# Fitting an antibody Fv to a MoaD/ThiS family protein

A protein surface that places acidic side chains beside nonpolar ones poses an awkward chemical problem. A binder must cover the nonpolar groups closely without stripping water from a carboxylate and leaving it with no partner. The site considered here, on a MoaD/ThiS family protein from Thermoprotei, was of this kind, with glutamates lying among tryptophan, alanine and proline residues.

Target sequence: MRVCIKFLGNLAELLGSEVCLELSRCSSIAEVMWSLIKEKNVPVVPEHLIFLSGGKSVSPEDSICRFNELYVIRTLQGG

Starting Fv, heavy and light variable domains: VH: EVQLVESGGGLVQPGGSLRLSCAASGYTFTYGYNHWVRQAPGKGLEWVGYNYPYDDRTNYNEKFKGRFTISSDKSKNTAYLQMNSLRAEDTAVYYCSRGYYRGKMKYWGQGTLVTVSS VL: DIQMTQSPSSLSASVGDRVTITCRASQAIDDALAWYQQKPGKAPKLLIYSADNLATGVPSRFSGSGSGTDFTLTISSLQPEDFATYYCQEYISTPWTFGQGTKVEIK

The predicted pose of the binder on its target:
Amino acid sequence: MRVCIKFLGNLAELLGSEVCLELSRCSSIAEVMWSLIKEKNVPVVPEHLIFLSGGKSVSPEDSICRFNELYVIRTLQGG
Amino acid sequence: EVQLVESGGGLVQPGGSLRLSCAASGYTFTYGYNHWVRQAPGKGLEWVGYNYPYDDRTNYNEKFKGRFTISSDKSKNTAYLQMNSLRAEDTAVYYCSRGYYRGKMKYWGQGTLVTVSS
Amino acid sequence: DIQMTQSPSSLSASVGDRVTITCRASQAIDDALAWYQQKPGKAPKLLIYSADNLATGVPSRFSGSGSGTDFTLTISSLQPEDFATYYCQEYISTPWTFGQGTKVEIK
């Protein structure tokens, strides 16, 4: 399964503006993102990541395959 | 599906100790805040504190500082509440709750009853 | 510590009624306000976060509003499953505090 994630702000500088992945199963947004952050050694706190689809916040516990488009931003306040 | 199951409640004498457990199943234990919230019979909700397994941060309602300790074991997906020097006013149902964002309590267990009585 | 005061403490209503519950913070909390529903013998369930954001899976008849110190929860058309106790909770600063609750009863 192919999923694409779009990064905004300084996350785009660290990870690129878009990353597409081939997944063997539909993991949660959190599992995919934490694996990617760890692989790329990106210095972020999980609480500071906010996930958006269709202009609305979505839960990190949702399956990543539920969303045609997923944006990620980093905030200092958390979500 | 996220599920939280509390255990370890029961009857204890004043001055005693009790350790509550919250077994979590579902996704991503490390990334969520584990909260303890209590509710005395017929009363409202009271936040006890949290821990954050990602970096082992804790924060306590000052009312319980020194008597209660919150911890977790990531290998068992389990959060703990150690209660010492128990008093009658600590009698309550103790809930564990979980959320990805500090202060937002999205998932809750069914609670475990602690009765402090002679 | 911030005190959260709910009004009313209880109310009686019929199915189909519009119900409004208010919550006042003793100091400004921006929009850091959640609403929970609790049925007898059950754990609380998150309804609203950030004052007006509906949690996933919560029916659209629930809505929230407010910022600063004054907040409301509205149920546009009360259903049989909505008879419960409702709590507000601030999460701007620890210790996080809950309102005393509002019991919504069958008329």
């Amino acid at each position: 399964m192919r999923v694409c994630i779009k990064f905004l702000g300084n996350l785009a500088e660290l990870l690129g503006s878009e990353v597409c992945l081939e997944l063997s199963r539909c993991s949660s947004i959190a599992e995919v993102m934490w694996s990617l952050i760890k692989e790329k050694n990106v210095p972020v706190v999980p609480e500071h990541l906010i996930f958006l689809s269709g202009g609305k916040s979505v839960s990190p516990e949702d399956s990543i395959c539920r969303f045609n488009e997923l944006y990620v931003i980093r905030t200092l306040q958390g979500g | 599906e996220v599920q939280l199951v509390e255990s370890g409640g029961g009857l204890v004498q004043p001055g005693g100790s009790l350790r509550l457990s919250c077994a979590a199943s579902g996704y991503t234990f490390t990334y969520g805040y584990n909260h303890w919230v209590r509710q005395a019979p017929g009363k409202g909700l009271e936040w006890v504190g949290y821990n954050y397994p990602y970096d082992d941060r804790t924060n306590y309602n000052e009312k319980f500082k020194g008597r209660f300790t919150i911890s977790s074991d990531k290998s068992k997906n389990t959060a703990y509440l150690q209660m010492n020097s128990l008093r009658a006013e600590d009698t309550a149902v103790y809930y564990c709750s979980r959320g990805y964002y500090r202060g937002k309590m999205k998932y809750w267990g069914q609670g475990t009853l602690v009765t402090v009585s002679s | 510590d911030i005190q959260m005061t709910q009004s009313p403490s209880s109310l009686s209503a019929s199915v189909g009624d519009r119900v409004t519950i208010t919550c006042r913070a003793s100091q400004a909390i921006d929009d850091a306000l959640a609403w929970y529903q609790q049925k007898p013998g059950k754990a609380p369930k998150l309804l609203i976060y950030s004052a007006d954001n509906l949690a996933t899976g919560v029916p659209s008849r629930f809505s929230g509003s407010g910022s600063g110190t004054d907040f409301t929860l509205t149920i546009s058309s009360l259903q049989p499953e909505d008879f419960a106790t409702y709590y507000c909770q601030e999460y701007i600063s620890t210790p996080w505090t809950f309102g005393q609750g509002t019991k919504v009863e069958i008329k």

All structures and binding effects described here were computed, and none should be taken as an experimental result. Residues are numbered sequentially along each chain, not by an antibody convention, and binder residues are labelled heavy or light.

In the starting model, heavy Tyr31 and Tyr54 lay against target Trp34 and Pro46, while heavy Tyr100 and Tyr101 met target Pro60. Heavy Tyr33, Tyr101 and Arg102 gathered around target Glu47. Each candidate was made from, and compared with, the best design up to that point, called the parent sequence.

## Around target Glu47

For heavy R102H, in CDR-H3, predicted binding to the target was lower. Arg102 had formed a salt bridge with target Glu47, whereas the histidine candidate could not be placed reliably on the target. Histidine is shorter and mostly uncharged at neutral pH, so it probably could not replace that ion pair.

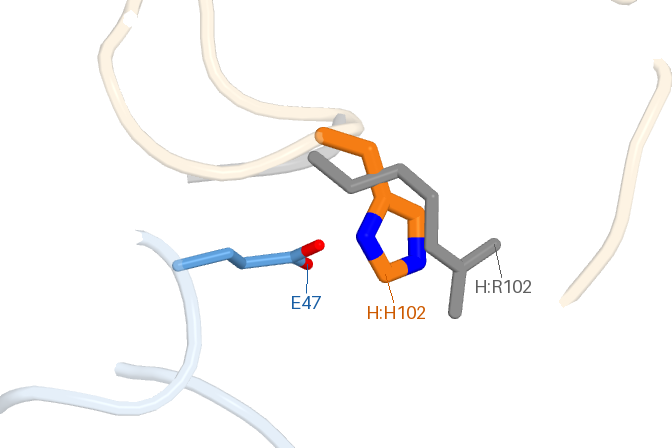
Heavy R102H is overlaid on the parent pose beside target Glu47, with the old side chain gray, the new one orange and target residues blue. In every panel, a dashed line is a polar contact in that particular model; some don't hold up in repeat predictions, and the text doesn't count them.

With the parent sequence as the baseline, heavy R102N lowered predicted affinity. Again the model settled on no dependable complex. Asparagine can donate hydrogen bonds, but it lacks both the reach and the charge that arginine brought to target Glu47. Arg102 was retained.

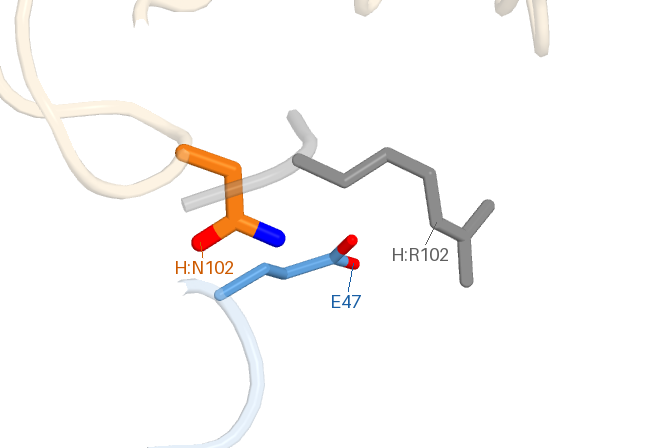
Heavy R102N is shown with target Glu47.

Predicted binding after heavy Y33F, in CDR-H1, was better than that of the parent sequence. Tyr33 had both rested against target Glu47 and hydrogen-bonded to it, and phenylalanine kept only the ring contact. A hydroxyl must shed water to enter an interface, and this one may not have repaid that cost. Y33F was carried forward.

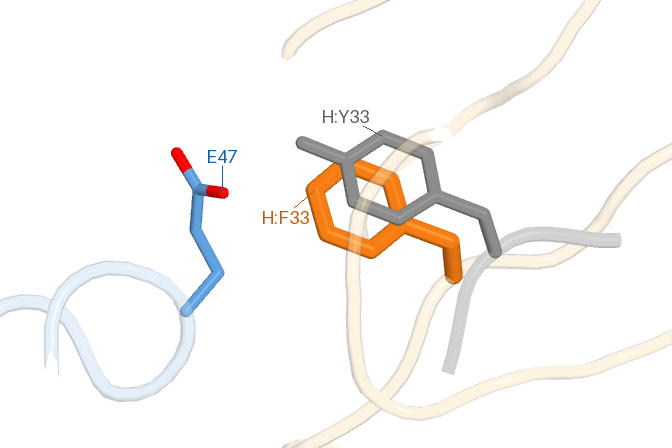
Heavy Y33F is shown with target Glu47.

## The margins of the interface

For heavy T30S, in CDR-H1, modelled binding was essentially steady. Thr30 had touched target Trp34, while serine, one methyl group smaller, made no persistent contact. That contact apparently contributed little, and the parent sequence stood.

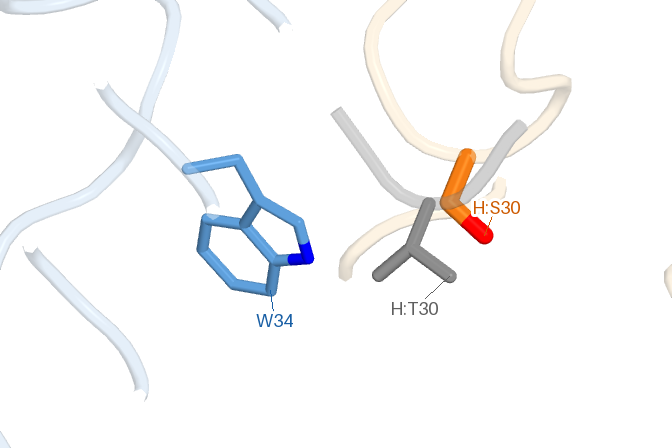
Heavy T30S is shown with target Trp34.

Relative to the parent sequence, heavy K106Q + light Y91L sharply lowered predicted affinity. Heavy Lys106, in CDR-H3, had only grazed target Glu61, and light Tyr91, in CDR-L3, had no lasting target contact. The candidate's pose was uncertain. Removing a positive charge near a glutamate or an aromatic ring from the light chain could each have mattered, but their effects could not be separated.

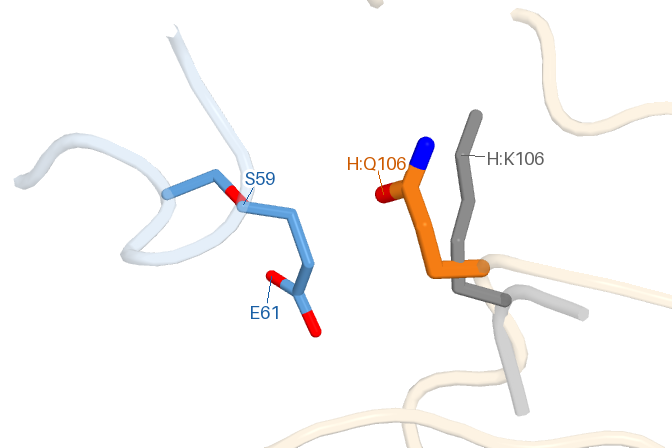
Heavy K106Q is shown with target Ser59 and Glu61.

Binding after light Y91H alone was predicted to be far worse than that of the parent sequence, and no trustworthy pose emerged. Direct contacts did not explain this, since Tyr91 had no stable ones. This part of CDR-L3 commonly adjoins CDR-H3, so the tyrosine may have supported the binding loops in a way that histidine could not. The light chain stayed unchanged.

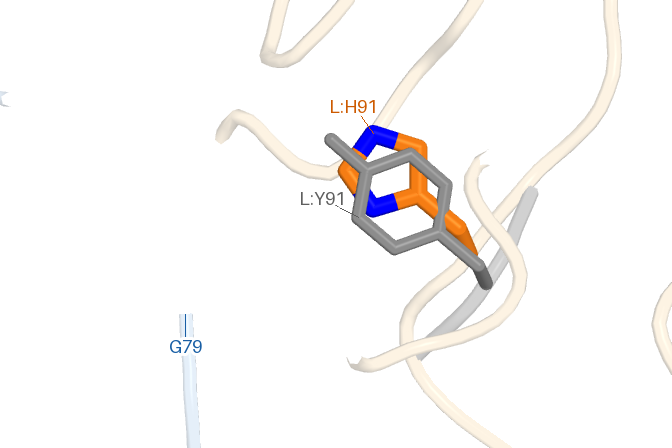
Light Y91H is overlaid on the parent pose, with target Gly79.

For heavy Y27H + Y107L, predicted binding was much higher. In CDR-H1, His27 lay against target Glu31, where Tyr27 had made no regular contact. In CDR-H3, Leu107 gave up the hydrogen bond and close contact that Tyr107 had made with target Glu61. Elsewhere, light Thr56 reached target Asp62, and heavy Tyr101 lost its nonpolar contact with target Leu49. These scattered changes suggested a small resettling of the Fv, though neither substitution could be credited alone. Both entered the parent sequence.

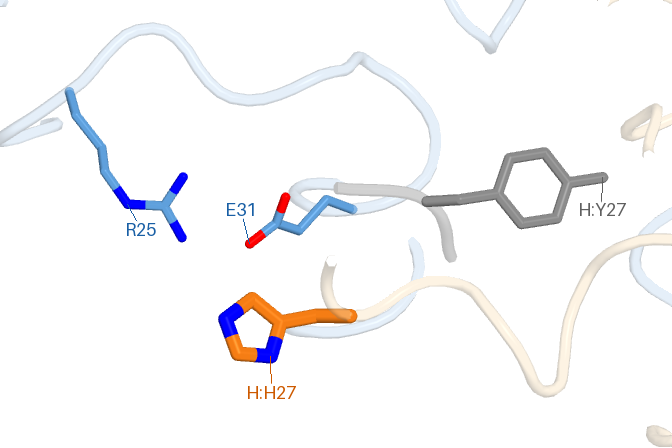
Heavy Y27H is shown with target Arg25 and Glu31, the earlier binder overlaid on the new pose.

## The surface from target Trp34 to Glu47

Against this new baseline, heavy Y52I, in CDR-H2, greatly reduced predicted affinity. Tyr52 had lain against target Glu47 and hydrogen-bonded to its backbone, but the isoleucine candidate had no well-defined placement. Isoleucine offers neither a flat ring nor a hydroxyl, so nonpolar bulk alone seemed insufficient here.

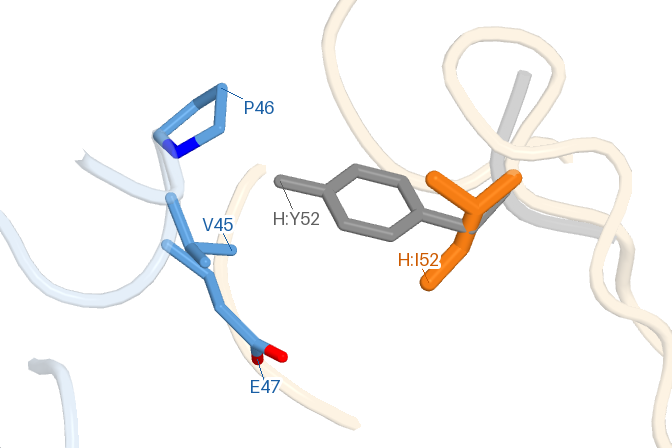
Heavy Y52I is overlaid on the parent pose, with target Val45, Pro46 and Glu47.

Modelled binding after heavy Y31I, in CDR-H1, was better than that of the parent sequence. In the parent, Tyr31 touched target Trp34 and Pro46. Isoleucine kept these contacts and also reached target Ala30, while heavy Thr30 came against Trp34. A compact, branched hydrocarbon probably fitted this nonpolar patch more snugly than the long phenolic side chain. Y31I was carried forward.

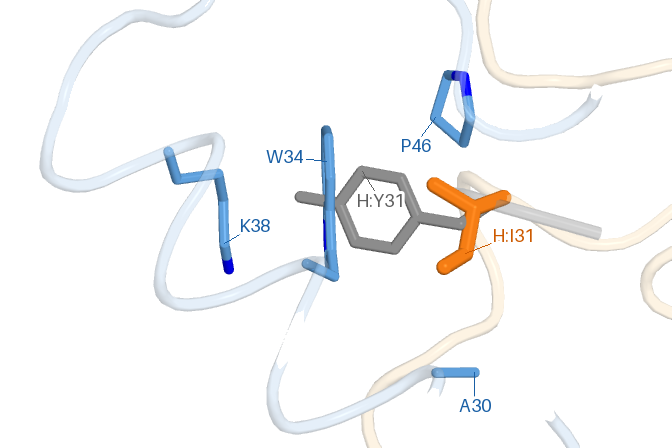
Heavy Y31I is shown with target Ala30, Trp34, Lys38 and Pro46.

For heavy I31S, predicted binding was much lower. Ser31 still touched target Trp34 and hydrogen-bonded to target Glu31 through both side chain and backbone, but it no longer covered Ala30 or Pro46. Heavy Phe29 moved against target Ala30, while heavy His27, Thr28 and Thr30 lost contacts with the same helix. The new hydrogen bonds apparently did not compensate for the lost nonpolar fit.

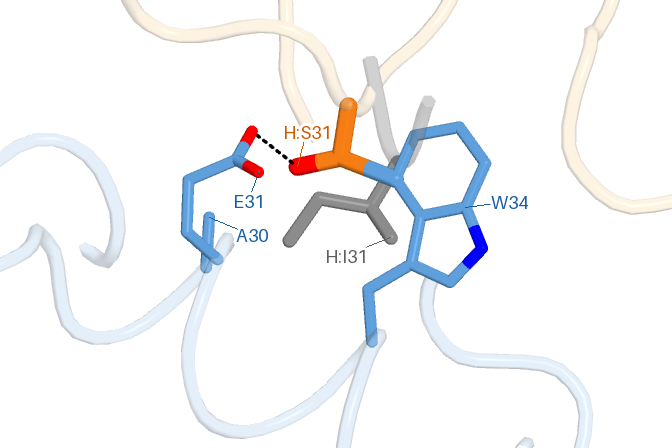
Heavy I31S is shown with target Ala30, Glu31 and Trp34, the earlier binder overlaid on the new pose.

Compared with the parent sequence, heavy H27W + Y52R lowered computed affinity by a wide margin. Trp27 kept the contact with target Glu31, added one with Ala30 and hydrogen-bonded to Ser28. Arg52 stayed against target Glu47 but traded tyrosine's backbone hydrogen bond for a salt bridge. Meanwhile, heavy Arg57 and Arg102 lost their own salt bridges to Glu47, and heavy Thr28 left target Ala30. The added arginine may have displaced its neighbours from the carboxylate, although the tryptophan could also have been responsible for the decline.

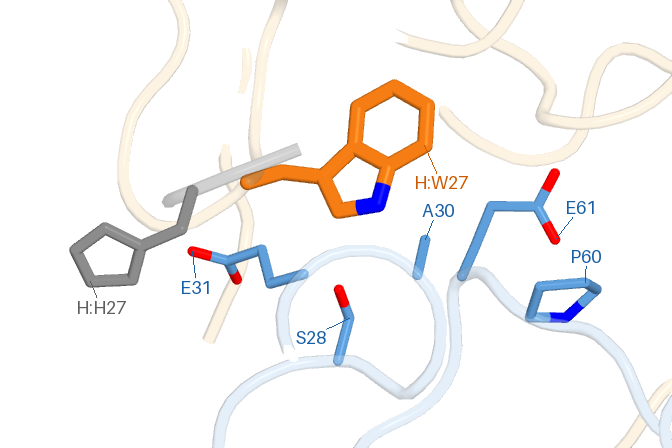
Heavy H27W is shown with target Ser28, Ala30, Glu31, Pro60 and Glu61, the earlier binder overlaid on the new pose.

Predicted binding after heavy Y52T was far worse than that of the parent sequence. Threonine has a hydroxyl but is short, and it kept neither of tyrosine's interactions with target Glu47. Heavy Tyr100 gained contact with Glu47, but heavy Tyr54 lost its hold on target Val45 and the Val44 backbone, and heavy Thr28 left target Ala30. Together with the isoleucine result, this suggested that position 52 needed a ring that could carry a hydroxyl out to the target backbone.

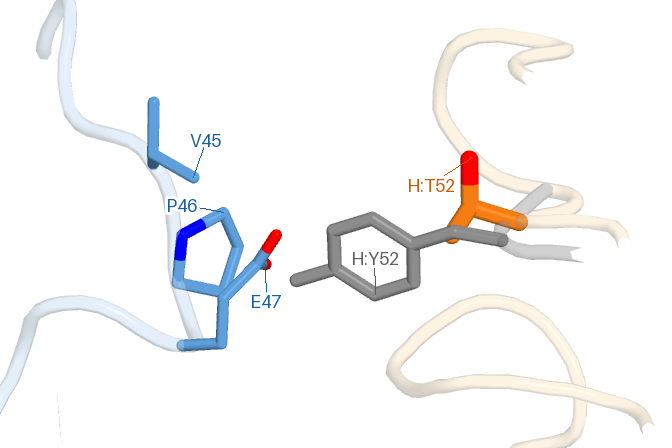
Heavy Y52T is shown with target Val45, Pro46 and Glu47.

## Heavy CDR-H3 and CDR-H1 across the site

For heavy Y101W, in CDR-H3, modelled binding was much lower. Tyr101 had hydrogen-bonded to the backbone of target Leu49 and nestled against Ile50, Pro60 and Gly79. Tryptophan lost that bond and lay instead along target Val58, Ser59 and Pro60. Heavy Tyr100 gained contact with target Glu61 but lost its contact and backbone hydrogen bond with Pro46, and heavy Thr28 left target Ala30. The larger indole probably could not occupy tyrosine's place and disturbed the loop.

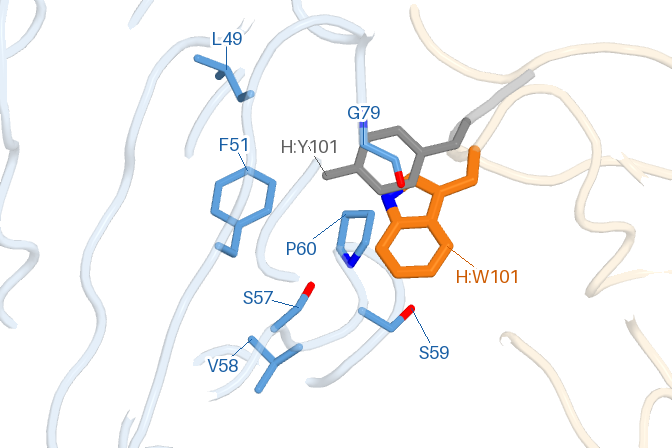
Heavy Y101W is shown with target Leu49, Phe51, Val58, Ser59, Pro60 and Gly79.

With the parent sequence as the baseline, heavy I31T strongly lowered predicted affinity. Threonine retained contact with target Trp34 and Pro46 but not Ala30. Heavy His27 reached target Arg25, while heavy Thr28 and Thr30 lost helix contacts and heavy Arg102 lost its salt bridge. Threonine branches as isoleucine does but is smaller and polar, so branching alone seemed inadequate for this patch.

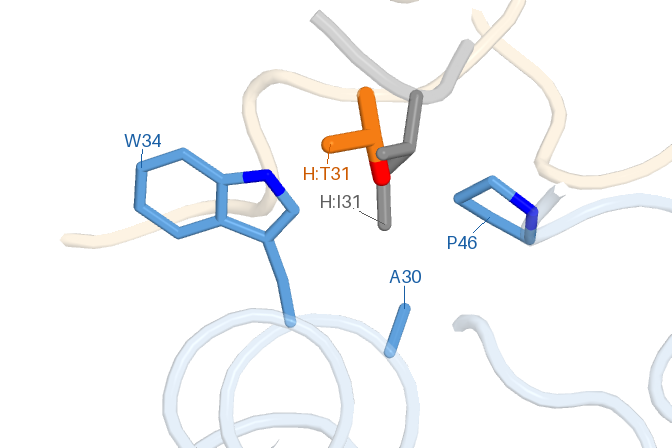
Heavy I31T is shown with target Ala30, Trp34 and Pro46.

Binding after heavy R102W was computed to be far worse than that of the parent sequence. The salt bridge with target Glu47 gave way to a hydrogen bond from the Trp102 backbone. Heavy His27 and Thr28 also lost their contacts with the target helix. Like histidine and asparagine, tryptophan lacked arginine's dependable positive charge, which was the likeliest common explanation.

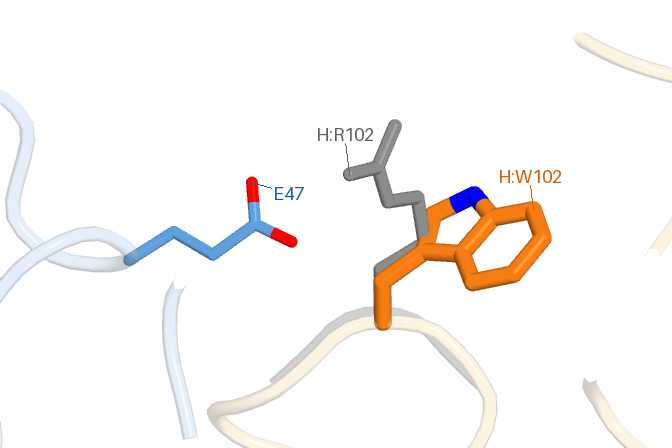
Heavy R102W is shown with target Glu47.

## The assembled interface

The best design overall carried heavy Y27H + Y31I + Y33F + Y107L, with the original light chain. It was predicted to bind far better than the starting Fv, and its interface was modelled with confidence.

Final Fv: VH: EVQLVESGGGLVQPGGSLRLSCAASGHTFTIGFNHWVRQAPGKGLEWVGYNYPYDDRTNYNEKFKGRFTISSDKSKNTAYLQMNSLRAEDTAVYYCSRGYYRGKMKLWGQGTLVTVSS VL: DIQMTQSPSSLSASVGDRVTITCRASQAIDDALAWYQQKPGKAPKLLIYSADNLATGVPSRFSGSGSGTDFTLTISSLQPEDFATYYCQEYISTPWTFGQGTKVEIK

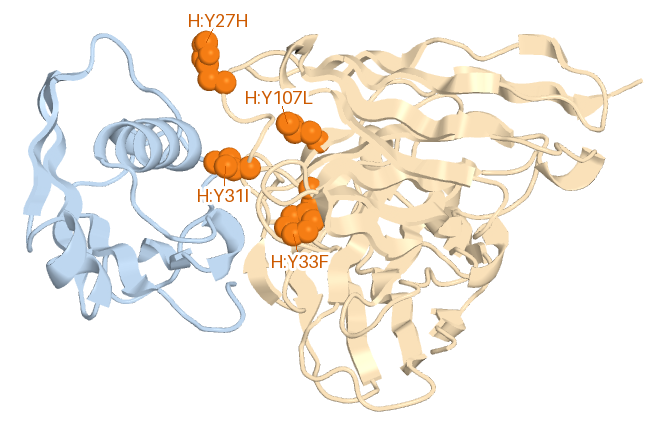
The final complex is shown with the target pale blue, the binder pale orange and the side chains that differ from the start as orange spheres.

## What the target wants from a binder

At target Ala30, Trp34 and Pro46, the predictions favored a compact hydrophobic side chain at heavy 31, with isoleucine ahead of tyrosine. Around target Glu47, they favored a long cation at heavy 102 and phenylalanine at heavy 33, with heavy Arg57 also pairing with the carboxylate. Tyrosines were preferred at heavy 52 and 101, where they reached the target backbone at Glu47 and Leu49. Heavy Tyr54 and Tyr100 made similar backbone bonds but were never varied.

At the margins, heavy His27 and Leu107 were favored as a pair, and heavy 30 tolerated serine. Light Tyr91 appeared worth keeping despite its lack of steady target contact.

The predictions argued against small polar residues at heavy 31, short side chains at heavy 52, tryptophan at heavy 101 and loss of charge at heavy 102. They also cautioned against judging a substitution by new hydrogen bonds or salt bridges alone, since these sometimes came with the loss of neighbouring contacts.